# An antibody Fv against a ChrR-like cupin domain

The binder covers a largely β-stranded surface of a ChrR-like cupin domain-containing protein from Pseudomonadota, where acidic side chains lie beside hydrophobic ones. All structures and outcomes here are computed, and none has been checked by experiment.

Target sequence: MLHLTKSARQYEETGIPGVRFSTVWGENGTGSDFIAFEAGARFPLHDHEGPEEILMVSGKIRFGDLVMSPGDYLRMGPGEQHDAEALEDSVFFLAHIGGAIIKE

Starting Fv: VH: QVQLVQSGAEVKKPGASVKVSCKASGYTFKYILYHWVRQAPGQGLEWMGRIAPYNGDTKYAPRLQDRVTMTRDTSTSTVYMELSSLRSEDTAVYYCASKFFWEAYWGQGTTVTVSS VL: DVVMTQSPLSLPVTLGQPASISCKSSQSLPENQITFSLNWFQQRPGQSPRRLIYQVSTRDPGVPDRFSGSGSGTDFTLKISRVEAEDVGVYYCLQIKNDRFLFGQGTRLEIK

This is the structural model for those sequences.
Amino acid sequence: MLHLTKSARQYEETGIPGVRFSTVWGENGTGSDFIAFEAGARFPLHDHEGPEEILMVSGKIRFGDLVMSPGDYLRMGPGEQHDAEALEDSVFFLAHIGGAIIKE
Amino acid sequence: QVQLVQSGAEVKKPGASVKVSCKASGYTFKYILYHWVRQAPGQGLEWMGRIAPYNGDTKYAPRLQDRVTMTRDTSTSTVYMELSSLRSEDTAVYYCASKFFWEAYWGQGTTVTVSS
Amino acid sequence: DVVMTQSPLSLPVTLGQPASISCKSSQSLPENQITFSLNWFQQRPGQSPRRLIYQVSTRDPGVPDRFSGSGSGTDFTLKISRVEAEDVGVYYCLQIKNDRFLFGQGTRLEIK
């Protein structure tokens, strides 16, 4: 059993400006993370090595053509490319197999 | 796999400038932050600054901001660090480093020797 | 400005025994933790620095499980449960804040 409180999250820069992550667990690129975007931050067009599941926690992010609000869920897999842009300071939960493959 | 390959060793005289290059391979260059860190002989690690290649944005360590310039060339996937008005205390190994989420990469280091 | 202070600066250890390295931040962040992180690096003689731990306690891939990180607030610790000959080198803590790296001064680990 793994329990991580909100106050125990330790965010680190992803290398993409304005995008940070706090790992819940991870092994060989598979795991779960909280992802934080500053308002206006952009993640470039990317593909996925494996499936990913996103649950919006706070804020508002555009994932491709979809605008996601708290409580919204998105599942994507290989071949389903998209970009992302935070419309306000935002956090989402991410469960994934593998990582992002930057396309631009 | 990602590799950061730096330019070769340099010997400079006081008052000169040095420009060290760091070429990235193995993934898309322009969306990843690149940092420069140096280490004088027998000393610890000193952060010099970082650059965001997609727009050229830089942040410099306050101690060095008047003498350091970081640039990039997206066509060659290369970042540069230039240090001017060199002094003997600038003798160090200069490292470039990058990260993408949980992945972190360091160049092999570039020795810069400043001597009369 | 925030200063990262390591102790001890020199750590002689008998092969096979545990080792512990402390890193203290001079200032707790009064804001949120979103801009705060703590990494541990190892630098073997003649080599580039290698990250061992990020986000306080998460090991990089390929880092042996004898390395562990812990801590909160201003106090952080790197532990090696059983020191091996290959662990000789200098260990640095790193705080990342607002895209800036703040290194500790280093702890030299040697086999005595």

Numbering runs sequentially along each chain. Binder residues are marked heavy or light; unmarked residues belong to the target. Each candidate is built on, and compared with, the current lead, initially the starting Fv.

## Heavy CDR3 and the surrounding loops

With heavy Phe100Ser and light Ile34Val in place, predicted binding is far weaker than for the current lead. Heavy Phe100 rests against Ile16 and Ile102, and light Ile34 against Tyr11. Neither smaller replacement keeps a steady contact, and the pose shifts, suggesting lost hydrophobic support.

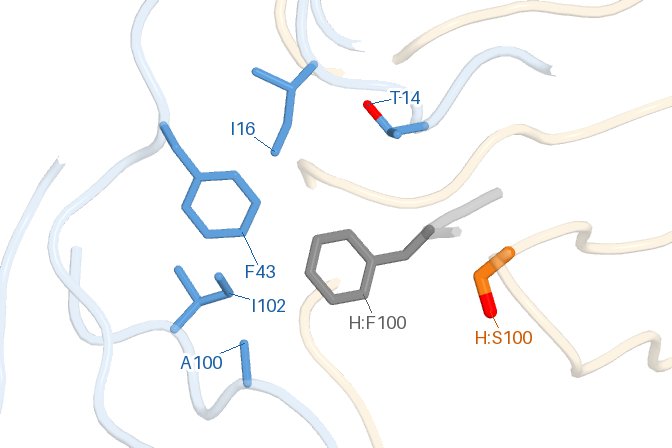
Heavy Phe100Ser near Ile16, Phe43 and Ile102, with the old side chain gray, the new one orange and target residues blue. These views use one predicted model apiece and draw its polar contacts as dashes; the discussion ignores those that don't recur across predictions.

Consider heavy Ile32Thr, heavy Lys99Met and light Ile34Tyr, which together greatly worsen predicted binding. Methionine cannot reproduce the salt bridge from heavy Lys99 to Glu12, a plausible cost. However, the candidate has no reliable pose, and the mutations' effects cannot be separated.

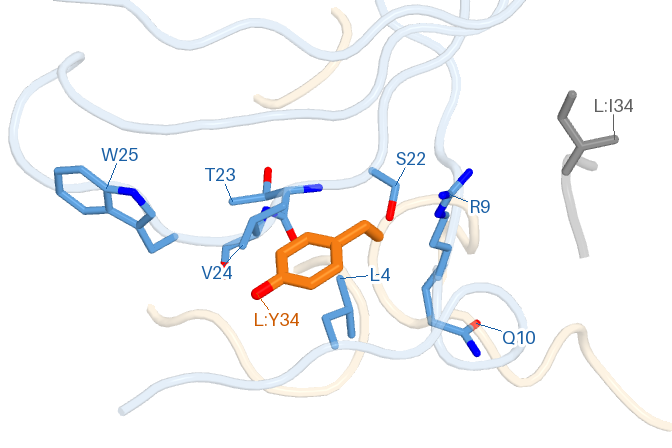
Light Ile34Tyr, overlaid on the earlier pose, near Arg9, Gln10 and Trp25.

The short version for heavy Phe100Thr: much worse binding is predicted. Contact with Ile16 and Ile102 disappears, the binder moves, and heavy Trp102 leaves Phe21. This single mutation suggests that a small polar side chain cannot replace the ring in this pose.

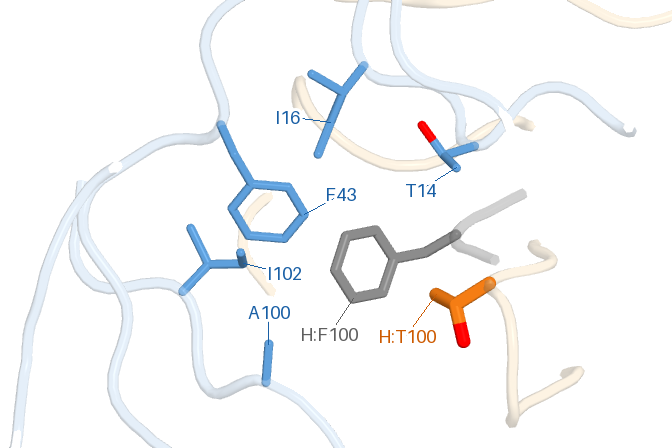
Heavy Phe100Thr near Ile16, Phe43 and Ile102.

Here heavy Leu33Asn is examined. Predicted binding is essentially unaffected, and the mutation is not kept. Leucine lies against Gly15, which asparagine only grazes, while light Thr35 gains contact with Arg20. The leucine's packing appears dispensable.

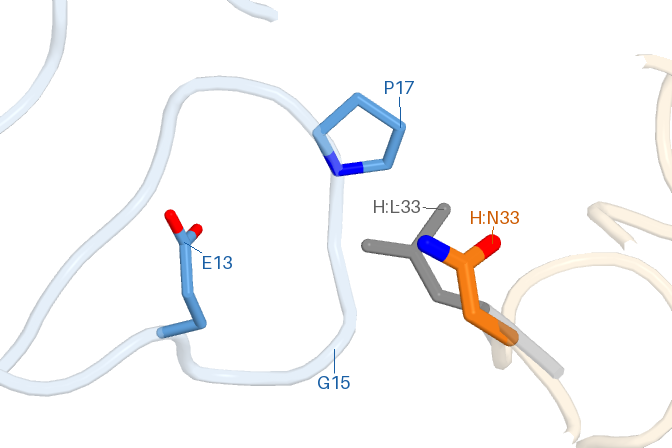
Heavy Leu33Asn beside Glu13, Gly15 and Pro17.

Against the target, heavy Phe101Tyr with light Gln55Ile makes for a far worse predicted binder. Heavy Phe101 sits against Thr14, Phe21 and Phe43, where an added hydroxyl may fit poorly. Light Gln55 hydrogen-bonds to the backbone of Phe21 and Thr23, which an isoleucine side chain cannot do. No dependable pose emerges to distinguish these explanations.

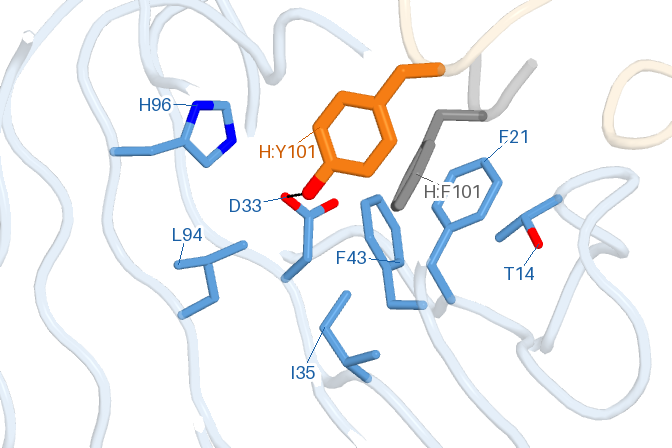
Heavy Phe101Tyr among Thr14, Phe21, Ile35 and Phe43.

With heavy Leu33Phe and light Ser37Glu, the binder is expected to hold the target much less firmly. The pose is uncertain, but the former adds bulk against Gly15, and the latter puts a negative charge where serine touches Glu12. Crowding or repulsion could be responsible.

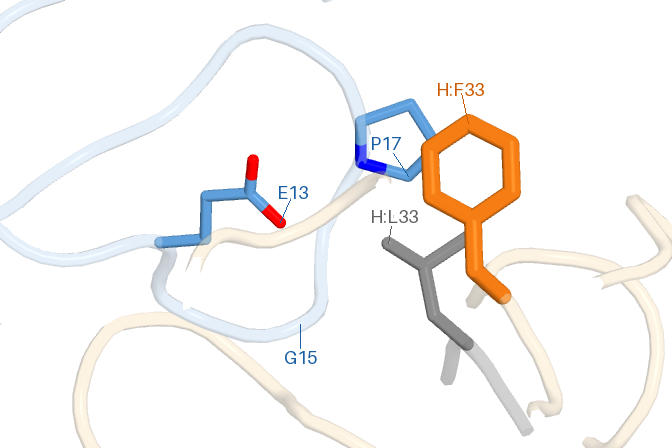
Heavy Leu33Phe, superimposed on the earlier pose, beside Glu13, Gly15 and Pro17.

## The CDR1 loops and light CDR2

With heavy Ile32Tyr and light Phe36Thr in place, predicted binding is stronger, and this candidate becomes the current lead. Heavy position 32 makes no steady contact before or after, and light position 36 only brushes the target around Gln10. Light Gln33 gains Ala8 while other contacts lapse, so the contacts do not explain the improvement.

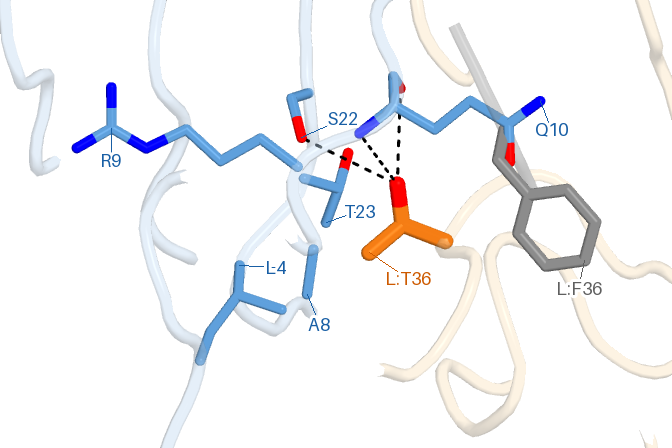
Light Phe36Thr near Ala8, Gln10 and Thr23, with the old binder laid onto the new pose.

Consider light Val56Ile, which leaves predicted binding about the same. Neither side chain steadily touches the target, so the extra carbon seems to have nothing to pack against. Valine stays.

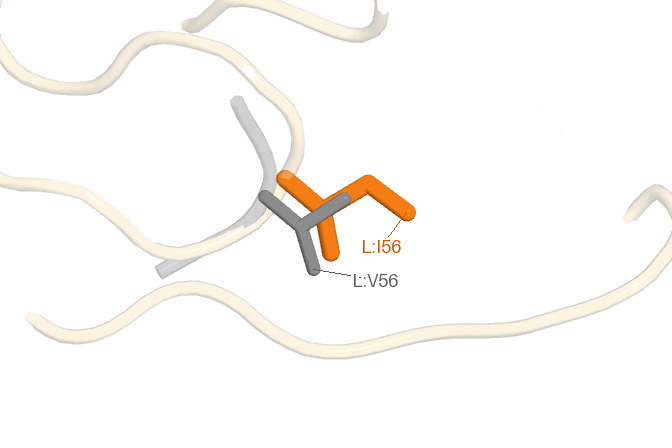
Light Val56Ile, with no target residue close enough to draw.

The short version for heavy Lys30Tyr, heavy Tyr31Phe and light Ile96Leu: far worse binding is expected. Without its hydroxyl, heavy position 31 loses a hydrogen bond to Glu104; it also leaves Ile16, though it retains Pro44 and Ile102. Heavy position 30 remains peripheral, and light Leu96 settles against Glu12. The hydroxyl may matter, but it is not tested alone.

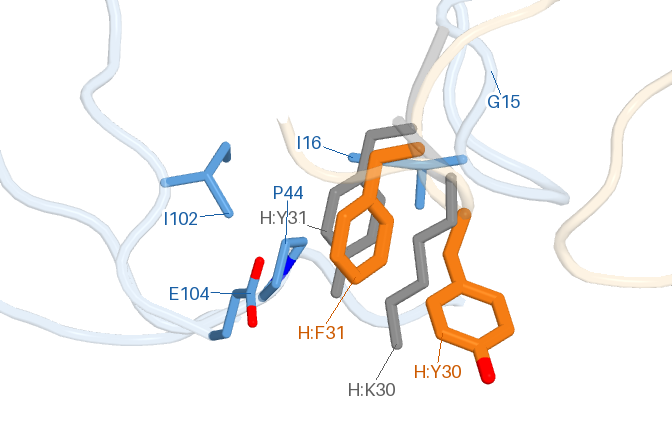
Heavy Tyr31Phe and Lys30Tyr near Ile16, Pro44, Ile102 and Glu104.

## Around Glu13, Phe21 and Asp33

Here heavy Ala52Arg, heavy Trp102Arg and light Thr58Asn are examined. Predicted binding is enhanced, and all are carried into the current lead. Where alanine made no steady contact, heavy Arg52 forms a salt bridge with Glu13 and a hydrogen bond to the Thr14 backbone. Heavy Arg102 trades tryptophan's packing on Phe21 and His96 for a salt bridge with Asp33 and hydrogen bonds to His96 and the Asn28 and Thr30 backbone. Light position 58 loosens from Gly26, and the pose shifts. Charge complementarity is a likely explanation, although no mutation can be credited individually.

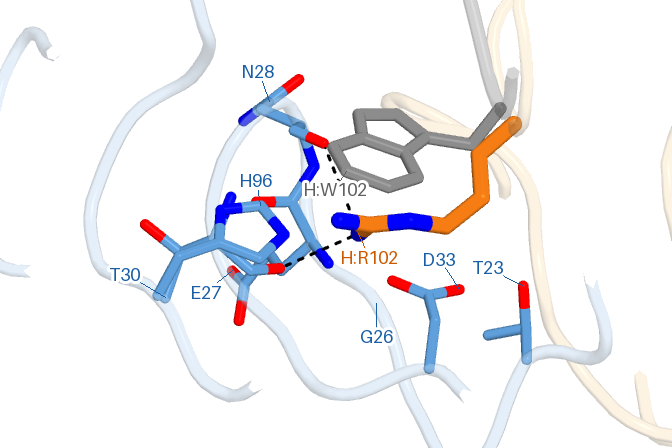
Heavy Trp102Arg near Asn28, Thr30, Asp33 and His96.

Against the target, heavy Tyr31Gly with heavy Phe101Ser makes for a much worse predicted binder. Glycine gains a backbone hydrogen bond with Gly15 but abandons Ile16, Pro44 and Ile102. Serine scarcely reaches the hydrophobic patch of Val19, Phe21 and Phe43. The new bond apparently cannot compensate for the missing rings.

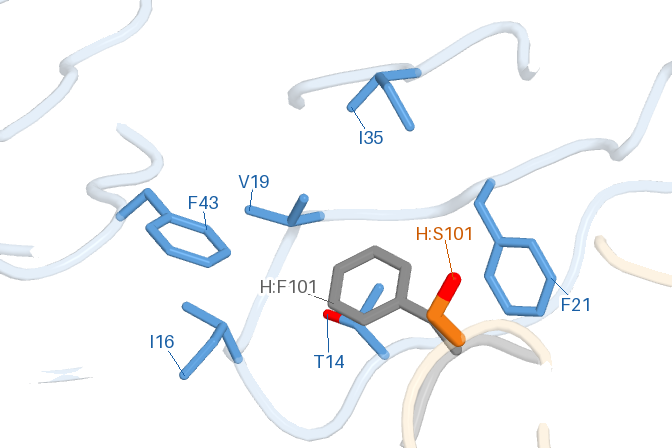
Heavy Phe101Ser facing Val19, Phe21, Ile35 and Phe43.

With light Asp99Gly, the binder is predicted to hold the target more firmly, giving a new current lead. This CDR3 aspartate pairs with Arg20 but also presses against the like-charged Glu13. Glycine removes both interactions, and heavy Lys59 gains a salt bridge with Glu13. Relieving the repulsion seems to outweigh losing Arg20.

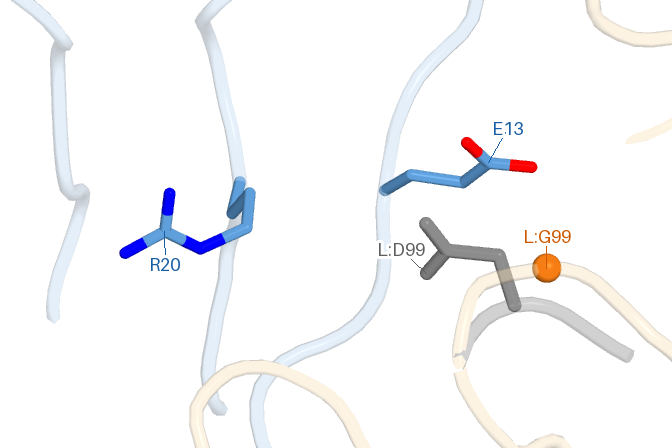
Light Asp99Gly beside Glu13 and Arg20.

With heavy Arg52Leu, heavy Phe100Leu and light Gln55His in place, modelled binding is far weaker. Heavy Leu52 keeps Gly15 and Pro17 but loses the bonds to Glu13 and Thr14. Light His55 merely touches Thr23, giving up hydrogen bonds to the Gln10, Phe21 and Thr23 backbone. Heavy Phe100 is already marginal in this lead, so the polar losses may better explain the decline and the shifted pose.

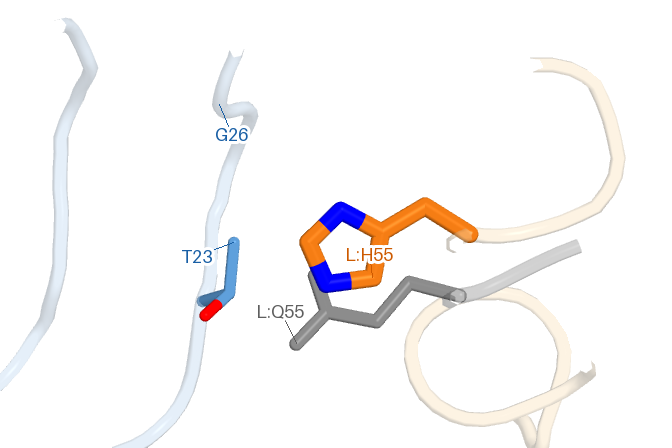
Light Gln55His near Thr23 and Gly26, with the old binder placed on the new pose.

## Along the segment from Gln10 to Pro17

Consider heavy Tyr31Trp, heavy Leu33Arg and light Thr36Asn, which worsen predicted binding. Tryptophan preserves the tyrosine's packing and bonds to the Glu104 backbone. Heavy Arg33 engages Glu13 and Thr14, but heavy Arg50 loses Glu13 and heavy Arg52 loses Thr14, suggesting competition for the same partners. Light position 36 also loses its backbone hydrogen bond with Tyr11.

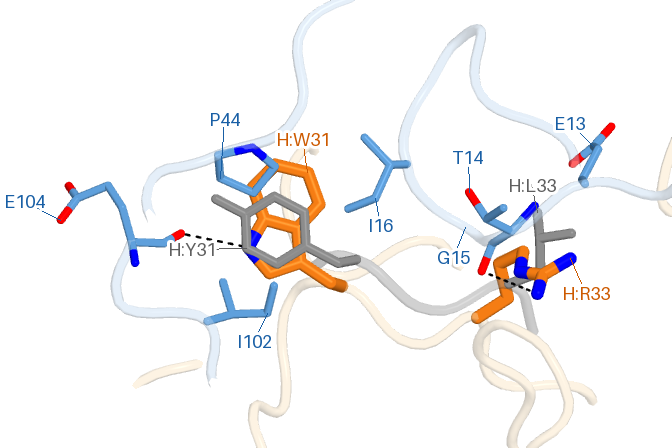
Heavy Tyr31Trp and Leu33Arg near Glu13, Thr14, Ile16 and Glu104.

The short version for light Val56Ile on this lead: no real change in predicted binding. The position now touches Gln10, but either side chain does so, and valine is retained.

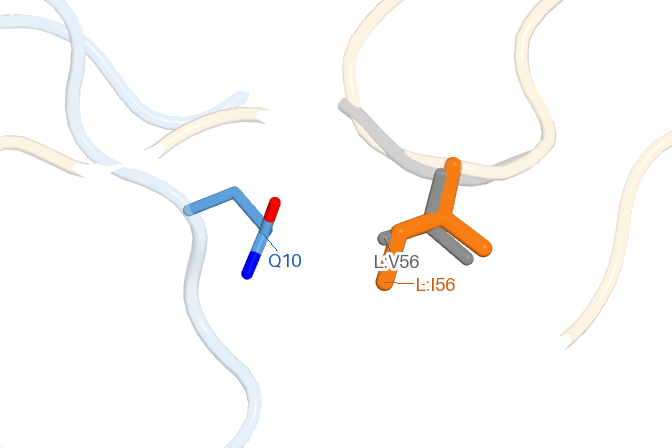
Light Val56Ile beside Gln10.

Here heavy Asn55Ser, heavy Phe101Val and light Asn58Asp are examined. Predicted binding is sharply diminished. Heavy Phe101 spans Thr14, Val19, Phe21, Ile35 and Phe43, whereas valine reaches only Phe21. Heavy position 55 still just skims Pro17, light position 58 leaves Thr23, and the pose shifts. Underfilling the hydrophobic patch is a plausible cause.

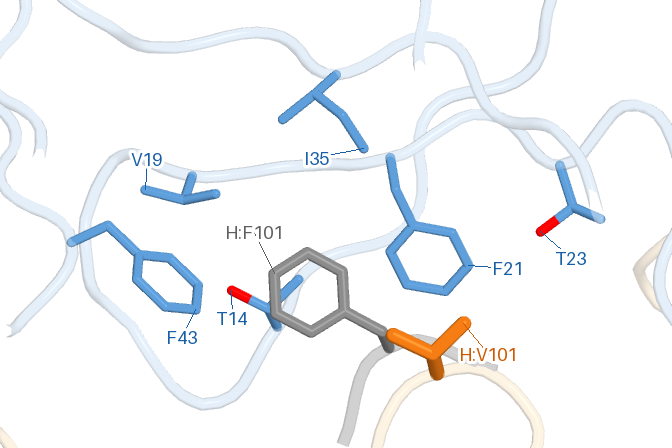
Heavy Phe101Val facing Val19, Phe21, Ile35 and Phe43.

Against the target, heavy Thr28Asn, light Thr35Asp and light Thr36Gly make for an essentially unchanged predicted binder and are not adopted. Heavy position 28 still touches Ile102. Light Asp35 gives up Glu12 but gains a salt bridge with Arg20 and a backbone bond with Tyr11. Light Gly36 preserves its own backbone bond with Tyr11, which needs no side chain.

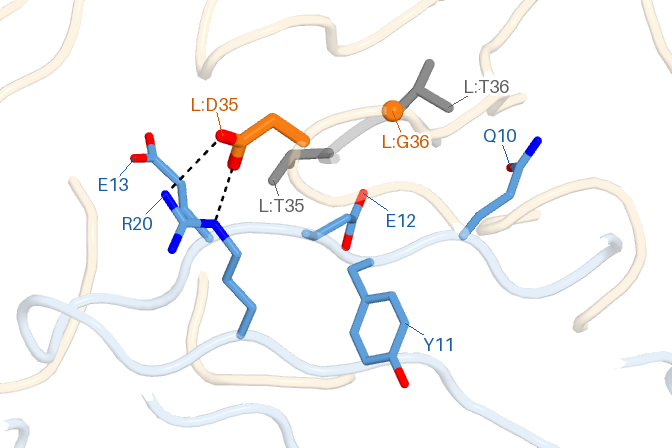
Light Thr35Asp and Thr36Gly near Tyr11, Glu12 and Arg20.

## The interface as a whole

The best design is the candidate that introduces light Asp99Gly. It also carries heavy Ile32Tyr, Ala52Arg and Trp102Arg and light Phe36Thr and Thr58Asn. Its modelled interface is confident, and its predicted binding is far better than the starting Fv's.

Final Fv: VH: QVQLVQSGAEVKKPGASVKVSCKASGYTFKYYLYHWVRQAPGQGLEWMGRIRPYNGDTKYAPRLQDRVTMTRDTSTSTVYMELSSLRSEDTAVYYCASKFFREAYWGQGTTVTVSS VL: DVVMTQSPLSLPVTLGQPASISCKSSQSLPENQITTSLNWFQQRPGQSPRRLIYQVSNRDPGVPDRFSGSGSGTDFTLKISRVEAEDVGVYYCLQIKNGRFLFGQGTRLEIK

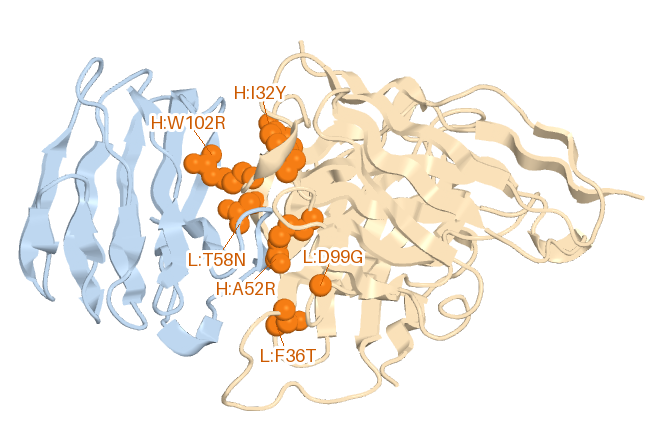
The final complex, with the target pale blue, the binder pale orange and side chains that differ from the start as orange spheres.

The predictions favor positive charge facing the target's acids: heavy Arg50, Arg52 and Lys59 at Glu13, heavy Lys99 at Glu12, and heavy Arg102 at Asp33. They also favor aromatic packing, with heavy Phe101 against the patch around Phe21 and heavy Tyr31 against Ile16, Pro44 and Ile102. Light Gln55 supplies an amide for the target's backbone. Support for most of these positions comes from combined mutations or modelled contacts, whereas heavy positions 28 and 33 and light position 56 tolerate modest changes.

The predictions argue against an acid beside Glu13 and against a small polar residue at heavy position 100, at least in the starting pose. More tentatively, they discourage shrinking the rings at heavy positions 31 and 101, placing an acid against Glu12, or adding another arginine where Glu13 already has partners.